The target was a 3-keto-disaccharide hydrolase domain-containing protein.

Target sequence: MYVDAAVSSFFKPISGRTDQAAGIIFRIQDKDNYYILRVNALEDNINLYKYVAGRRSLIKGVPVNVESGKWQELRVENTGNRIQGFLNGQMVVEATDDTFSAGGVGIWTKADSVTCFDNVQITAR

Starting antibody Fv, numbered sequentially along each chain: VH: QVQLVQSGAEVKKPGASVKVSCKASGYIDTDSNIVWVRQAPGQGLEWMGDLDPLHDTIFYSENFKGRVTMTRDTSTSTVYMELSSLRSEDTAVYYCARERHDGDSFVHWGQGTLVTVSS VL: DIQMTQSPSSLSASVGDRVTITCQASQDINAPMSWYQQKPGKAPKLLIYYIRKLNDGVPSRFSGSGSGQDYTLTISSLQPEDFATYYCLQPNGDTLTFGQGTKLEIK

Predicted starting complex, target first:
Amino acid sequence: MYVDAAVSSFFKPISGRTDQAAGIIFRIQDKDNYYILRVNALEDNINLYKYVAGRRSLIKGVPVNVESGKWQELRVENTGNRIQGFLNGQMVVEATDDTFSAGGVGIWTKADSVTCFDNVQITAR
Amino acid sequence: QVQLVQSGAEVKKPGASVKVSCKASGYIDTDSNIVWVRQAPGQGLEWMGDLDPLHDTIFYSENFKGRVTMTRDTSTSTVYMELSSLRSEDTAVYYCARERHDGDSFVHWGQGTLVTVSS
Amino acid sequence: DIQMTQSPSSLSASVGDRVTITCQASQDINAPMSWYQQKPGKAPKLLIYYIRKLNDGVPSRFSGSGSGQDYTLTISSLQPEDFATYYCLQPNGDTLTFGQGTKLEIK
């Protein structure tokens, strides 16, 4: 259970799949209620979503180059209602949202996507 | 190659119900959303609702919430949309579509099912 | 609820012309807009997803752009097979909202 935290992981999207997505899920209440910061190497974006009662909403999305087959770092920092997303150390997405204030953390990939993760770190604040 | 095959055209009287099927064949991603969209003659596309297999939830458009029921049969890779209390303005082509992976767009579409409601 | 206003509602153009179709949201949506082509009697076909990404098999003469409330689809050099009706879709929020459509006709 984390209120404010920084969560990071290295990820490597594997080429040859129909989807190449990796994500950090945070402030998890349950399977239907959480935030997700997601990158997609096939779509070349980083998107901040929330799920509320199983309904997904995009909070903010940013087009960025996400390389397939290469190690990259995804990081999310949350402080109060402020959410910041970083790709390879650079802040690429920032938004505010009041829906969740605390919860669990984890990593995410889509069911038919193969993504390697390494060096998962969680820093409570 | 994913294909969505819908049931055939139907003619119904006002007050009746219709149930349209949408069967997926080929490789199926079991966690992609399925949407139902209709198109009245000469009109645009109208969202009816969607089925999220990842969260096992169904969301209906408020315009249809009291009259639409969506179900699925995972053993046959088939989803269903049932519209009750039909009115003449429900005459339309009804489409199912499957969400693109991680996207908010729909890449696979059924061929459409014409439902005609006439008195 | 978010309303999408698509313009123009119809357009006449010649082969080789550059065509621009616009969708405007009723509020700033920051959404991954997609664009669809529909020919008479056929299901819609995905052209562009996430504002600017071409779906597989879509010719490079199609492009998308936009942010906030204003999004565009551009056909850089119109071909005979491009005469169709075009729709935008915004997927954000509680509802999925299509634009009203743009019918592109041969001049």

All structures and effects described here came from computational prediction, and no binding was measured.

Trial 1 mutated heavy-chain aspartate 102 to valine and light-chain tyrosine 50 to phenylalanine, with little change in predicted binding. In CDR-H3, Val102 traded a salt bridge with target Arg38 for packing against Arg38, Trp108 and Lys110. In CDR-L2, Phe50 lost the hydrogen bonds to target Asn47 and the Val62 backbone but lay against Val62 and Pro63. New packing may have offset the lost polar contacts. The starting design remained the parent.

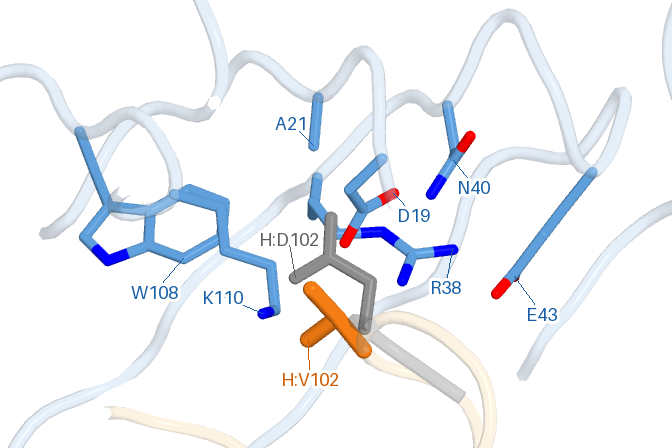
Heavy-chain aspartate 102 to valine near target Arg38, Trp108 and Lys110, with the old side chain gray, the new one orange and target residues blue. The close-ups each come from a single predicted structure, whose polar contacts are dashed; some don't hold up in repeat predictions, and the text doesn't count them.

In trial 2, heavy-chain histidine 55 to tryptophan was predicted to weaken binding greatly and was discarded. From CDR-H2, His55 had hydrogen-bonded to target Tyr34 and the Lys31 backbone while nestling against Asp32, Tyr51 and Gly54. The variant could not be placed reliably, suggesting that the larger indole could not reproduce this fit.

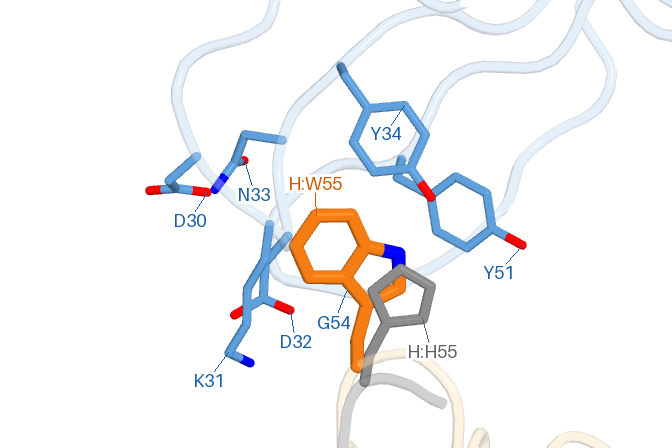
Heavy-chain histidine 55 to tryptophan, overlaid on the parent's pose near target Lys31, Asp32, Tyr34 and Tyr51.

Trial 3, light-chain asparagine 92 to lysine, left predicted binding about the same. Asn92 in CDR-L3 had rested against target Leu58 and hydrogen-bonded to its backbone. Lysine only grazed Leu58 and Ile59, but light-chain Gly93 picked up a backbone bond to Leu58, perhaps compensating. The parent was retained.

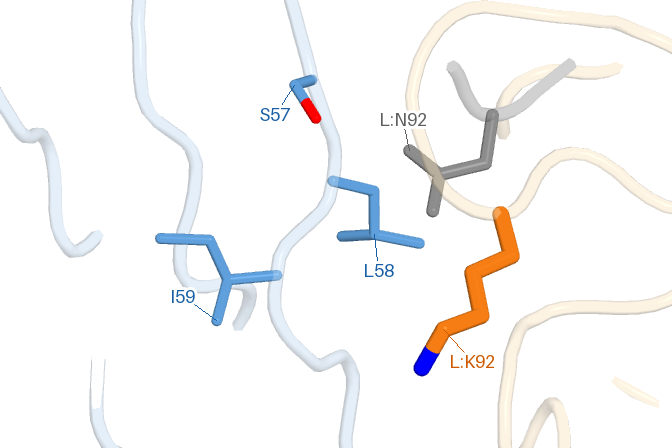
Light-chain asparagine 92 to lysine beside target Ser57, Leu58 and Ile59.

Trial 4 combined heavy-chain tyrosine 27 to asparagine with heavy-chain glutamate 99 to leucine, and was predicted to strengthen binding. Tyr27 in CDR-H1 had only brushed target Asp112, while Glu99 in CDR-H3 had formed a salt bridge with target Arg56. Neither replacement held a lasting contact, so direct interactions did not explain the gain. The effect may have been indirect, as heavy-chain Asp102 now reached target Asp19 and Trp108. Both mutations entered the parent.

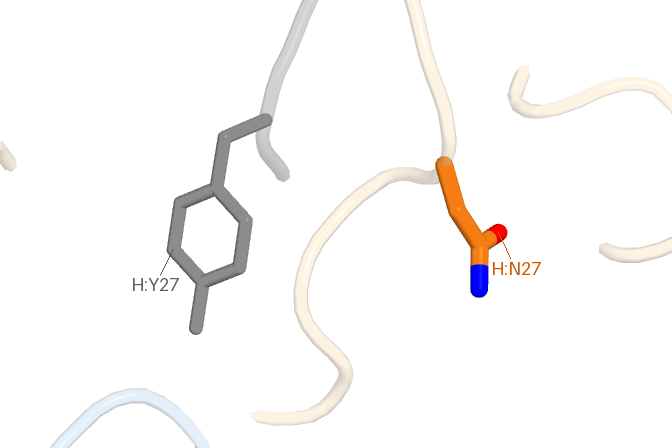
Heavy-chain tyrosine 27 to asparagine, with the old binder overlaid on the new pose and no target residue close enough to draw.

Heavy-chain phenylalanine 59 to glycine and light-chain aspartate 56 to lysine, paired in trial 5, were expected to hurt. Phe59 in CDR-H2 had covered target Gly54 and Arg55, whereas glycine hardly reached Arg55. Light-chain position 56 made no persistent contact with either side chain. Loss of the aromatic surface was the likelier cause, though it was not tested alone. Neither mutation was kept.

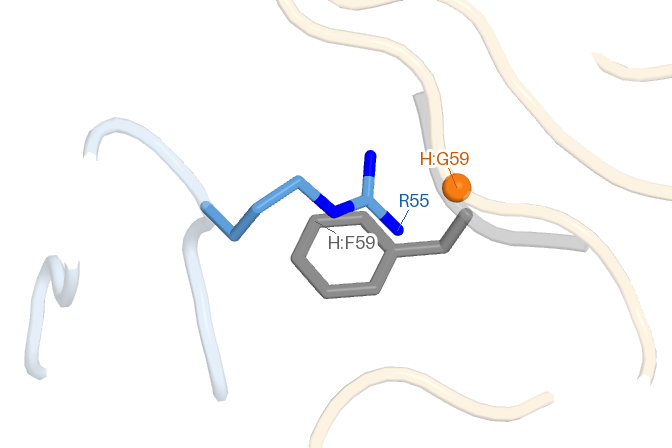
Heavy-chain phenylalanine 59 to glycine near target Arg55, with the old binder overlaid on the new pose.

Trial 6 changed heavy-chain aspartate 104 to glutamate and light-chain tyrosine 50 to threonine, which together were predicted to weaken binding. Asp104 in CDR-H3 had bonded to target Tyr49 and paired with Arg56, while light-chain Tyr50 had engaged target Asn45 and Asn47. The variant's placement was uncertain. A longer acid may have spoiled the geometry, or threonine may have been too small to replace the ring. The parent stood.

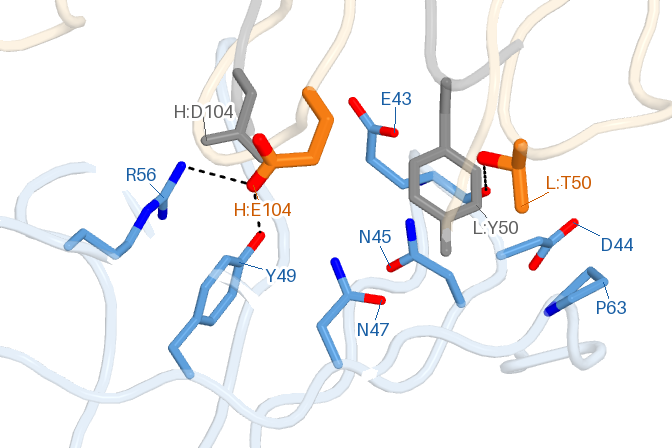
Light-chain tyrosine 50 to threonine and heavy-chain aspartate 104 to glutamate, with target Asn45, Asn47, Tyr49 and Arg56.

In trial 7, heavy-chain aspartate 102 to leucine was expected to hurt and was dropped. In this parent, Asp102 formed salt bridges with target Arg38 and Arg56 and lay against Trp108 and Lys110. No dependable complex emerged with leucine. Because valine had been tolerated in trial 1, albeit in a different background, leucine's extra bulk may have mattered as well as the lost charge.

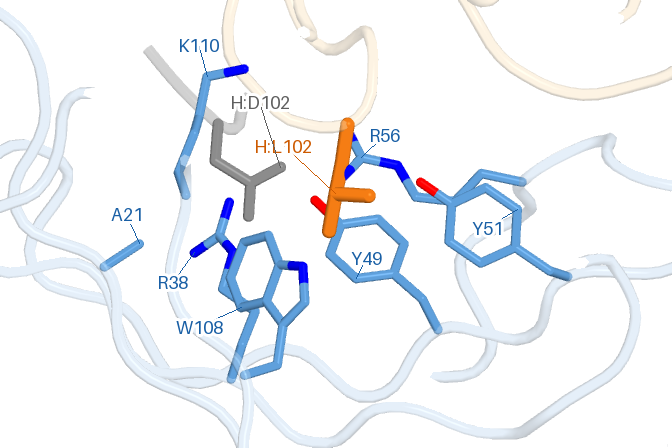
Heavy-chain aspartate 102 to leucine, overlaid on the parent's pose among target Arg38, Arg56, Trp108 and Lys110.

Trial 8 took heavy-chain histidine 101 to phenylalanine and was expected neither to help nor to hurt. This CDR-H3 histidine had touched target Thr18 and hydrogen-bonded to its backbone. Phenylalanine leaned on Asp19 and Leu42 instead, apparently an even exchange, and was not adopted.

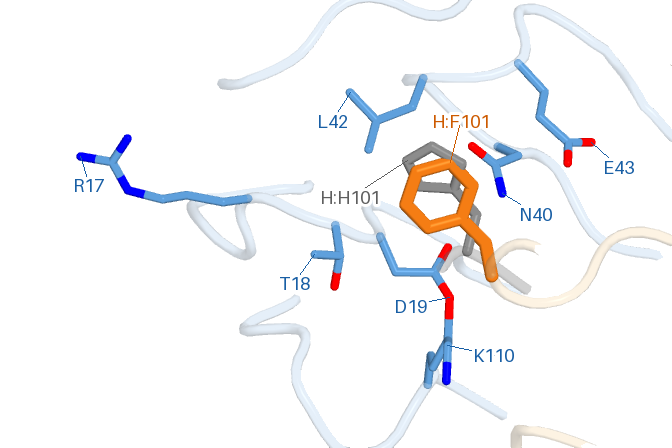
Heavy-chain histidine 101 to phenylalanine near target Thr18, Asp19 and Leu42.

Trial 9 paired heavy-chain histidine 55 to tyrosine with light-chain tyrosine 50 to serine, and was predicted to weaken binding sharply. The mutations removed both the imidazole beside target Lys31 and Tyr34 and the ring beside target Asn45 and Asn47, and the model found no convincing arrangement. Either loss could have been responsible, although the result echoed the larger ring at position 55 in trial 2. Both were discarded.

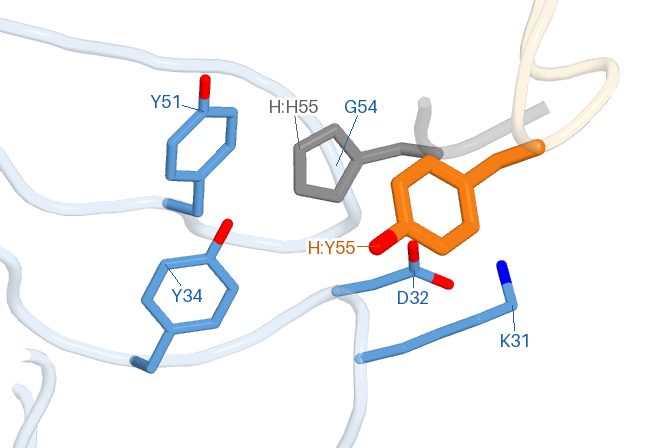
Heavy-chain histidine 55 to tyrosine, overlaid on the parent's pose near target Lys31, Tyr34 and Tyr51.

Light-chain tyrosine 49 to arginine, a framework mutation in trial 10, made little difference to predicted binding. The tyrosine had lain against target Glu43 and bonded to the Leu42 backbone. Arginine formed a salt bridge with Glu43, but the antibody shifted, and heavy-chain His55 lost a backbone bond to target Lys31. Gains and losses seemed to cancel, and the parent was unchanged.

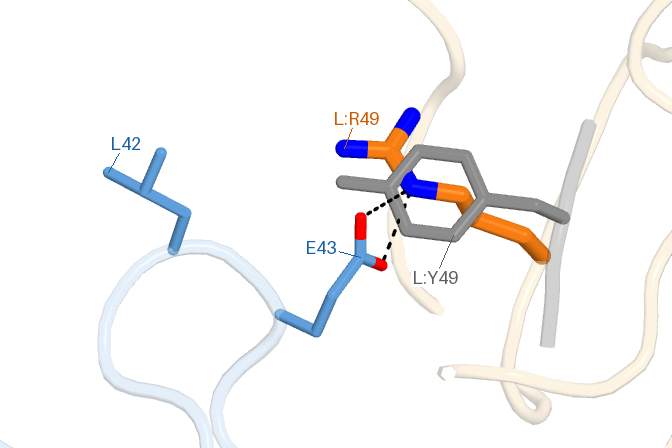
Light-chain tyrosine 49 to arginine beside target Leu42 and Glu43.

In trial 11, heavy-chain glycine 103 to lysine was expected to help. Gly103 in CDR-H3 had offered only a backbone hydrogen bond to target Arg56. Lysine reached the acidic loop residue Glu43 and formed a salt bridge, while light-chain Tyr49 and Lys53 gained hydrogen bonds to the same residue. This cluster apparently outweighed the loss of the salt bridge between heavy-chain Asp102 and target Arg38. The variant became the parent.

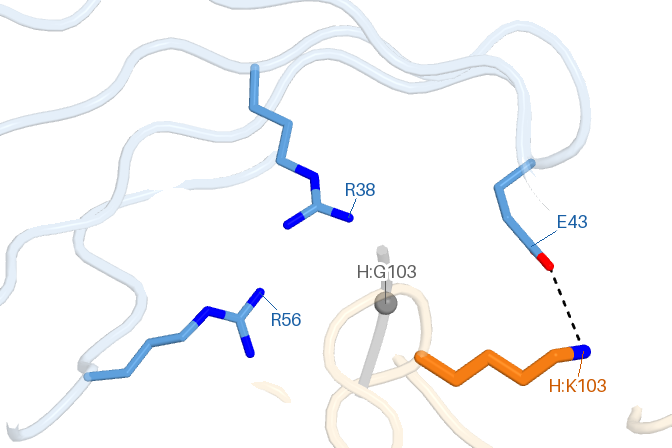
Heavy-chain glycine 103 to lysine with target Arg38, Glu43 and Arg56.

Trial 12 applied heavy-chain aspartate 102 to leucine to the new parent and was predicted to weaken binding severely. Asp102 now sat near the acidic target residues Asp19 and Glu43, so removing its charge might have relieved repulsion, yet the leucine variant again could not be positioned with confidence. The contacts did not explain this, though leucine may simply have fitted the loop poorly. Aspartate stayed.

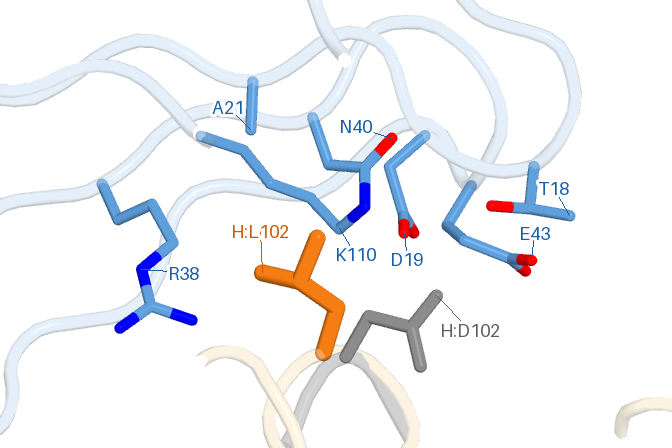
Heavy-chain aspartate 102 to leucine near target Asp19, Arg38, Glu43 and Lys110.

Trial 13 mutated light-chain alanine 31 to valine and light-chain proline 32 to alanine, and was predicted to strengthen binding greatly. In CDR-L1, Ala31 had made no stable contact, whereas valine settled against target Gly61. Ala32 kept little of proline's contact with target Leu58, but light-chain Asn30 now lay against that residue. Valine probably suited the strand surface left open by glycine, and removing proline may have let the loop adjust, though their contributions were not separated. Both were carried forward.

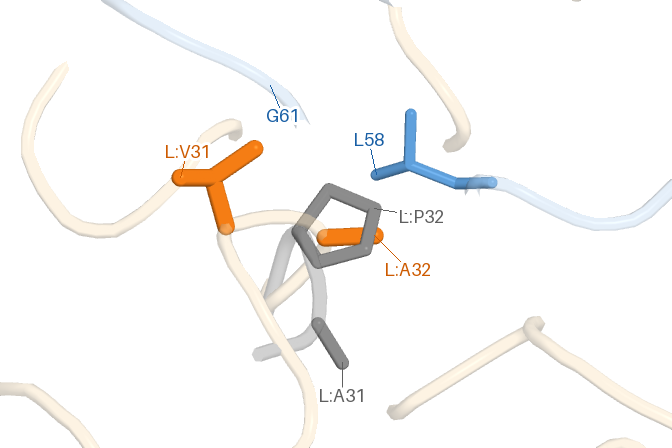
Light-chain alanine 31 to valine and proline 32 to alanine near target Leu58 and Gly61, with the old binder overlaid on the new pose.

Heavy-chain histidine 55 to glutamate and heavy-chain threonine 57 to serine, in trial 14, were expected to hurt badly. His55 had retained its network around target Lys31 and Tyr34, while Thr57 only skimmed target Ala53 and Gly54. The variant had no reliable placement. Losing histidine was the likelier cause, and glutamate may also have been repelled by target Asp32. The pair was rejected.

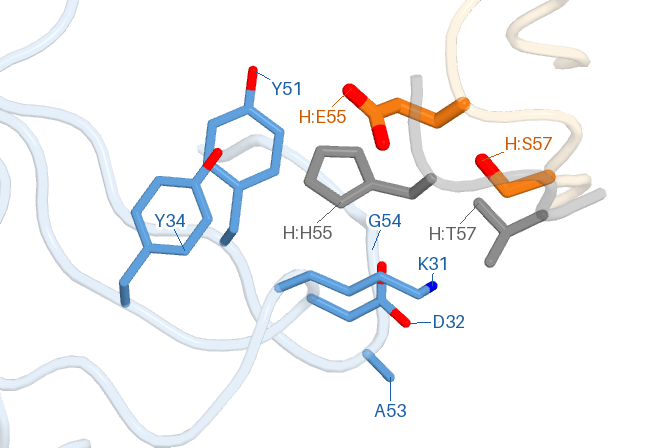
Heavy-chain histidine 55 to glutamate and threonine 57 to serine near target Lys31, Asp32, Tyr34 and Gly54.

Trial 15, light-chain glycine 93 to serine, left predicted binding essentially unchanged. Gly93 in CDR-L3 had made a backbone hydrogen bond to target Arg55, which serine contacted only faintly. That bond seemed dispensable, and the parent was kept.

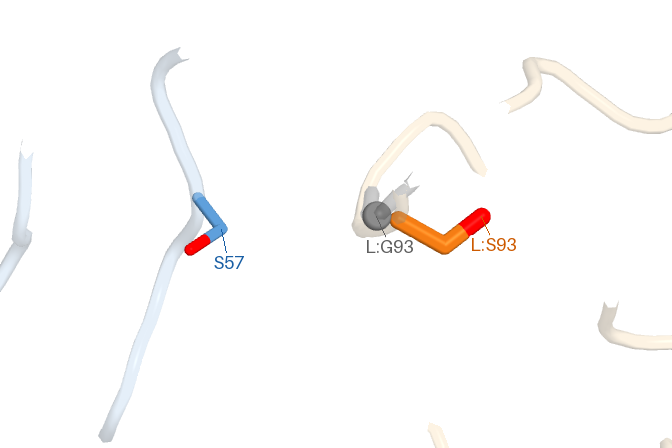
Light-chain glycine 93 to serine beside target Ser57.

The best design came from trial 13 and carried heavy-chain Asn27, Leu99 and Lys103 with light-chain Val31 and Ala32. Its interface was modelled with confidence, and it was predicted to bind much more strongly than the starting design.

Final sequence: VH: QVQLVQSGAEVKKPGASVKVSCKASGNIDTDSNIVWVRQAPGQGLEWMGDLDPLHDTIFYSENFKGRVTMTRDTSTSTVYMELSSLRSEDTAVYYCARLRHDKDSFVHWGQGTLVTVSS VL: DIQMTQSPSSLSASVGDRVTITCQASQDINVAMSWYQQKPGKAPKLLIYYIRKLNDGVPSRFSGSGSGQDYTLTISSLQPEDFATYYCLQPNGDTLTFGQGTKLEIK

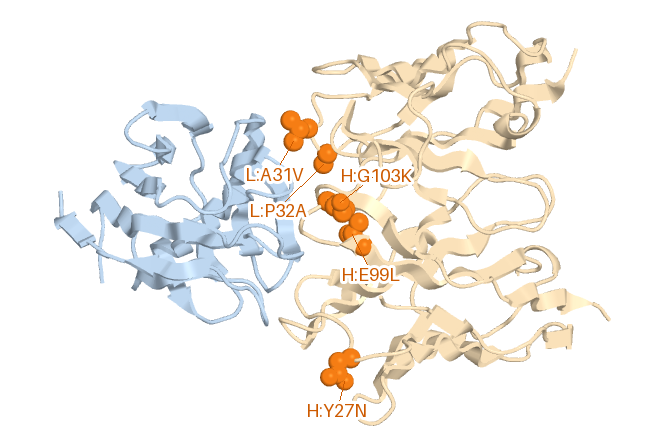
The final complex, with the target pale blue, the binder pale orange and side chains that differ from the start as orange spheres.

Overall, the predictions favored histidine at heavy-chain 55, fitted against target Lys31, Asp32, Tyr34 and Tyr51. They favored a lysine at heavy-chain 103 to meet target Glu43, supported by light-chain Tyr49 and Lys53. Along target Leu58 to Gly61, the preferred surface was light-chain Asn30 bonding to the backbone, followed by the small hydrophobic pair Val31 and Ala32. The target's basic residues were met by heavy-chain aspartates: Asp31 at Arg38 and Lys110, Asp50 at Arg55, Asp102 at Lys110 and Asp104 at Arg56.

Aromatic rings at heavy-chain 59, against target Arg55, and light-chain 50, near target Asn47, appeared worth keeping, as did the short acid at heavy-chain 104, though all were tested only in paired mutations. Heavy-chain 101 and light-chain 49, 92 and 93 tolerated the substitutions tried. The clearest things to avoid were larger rings or an acid in place of heavy-chain His55, and leucine at heavy-chain 102.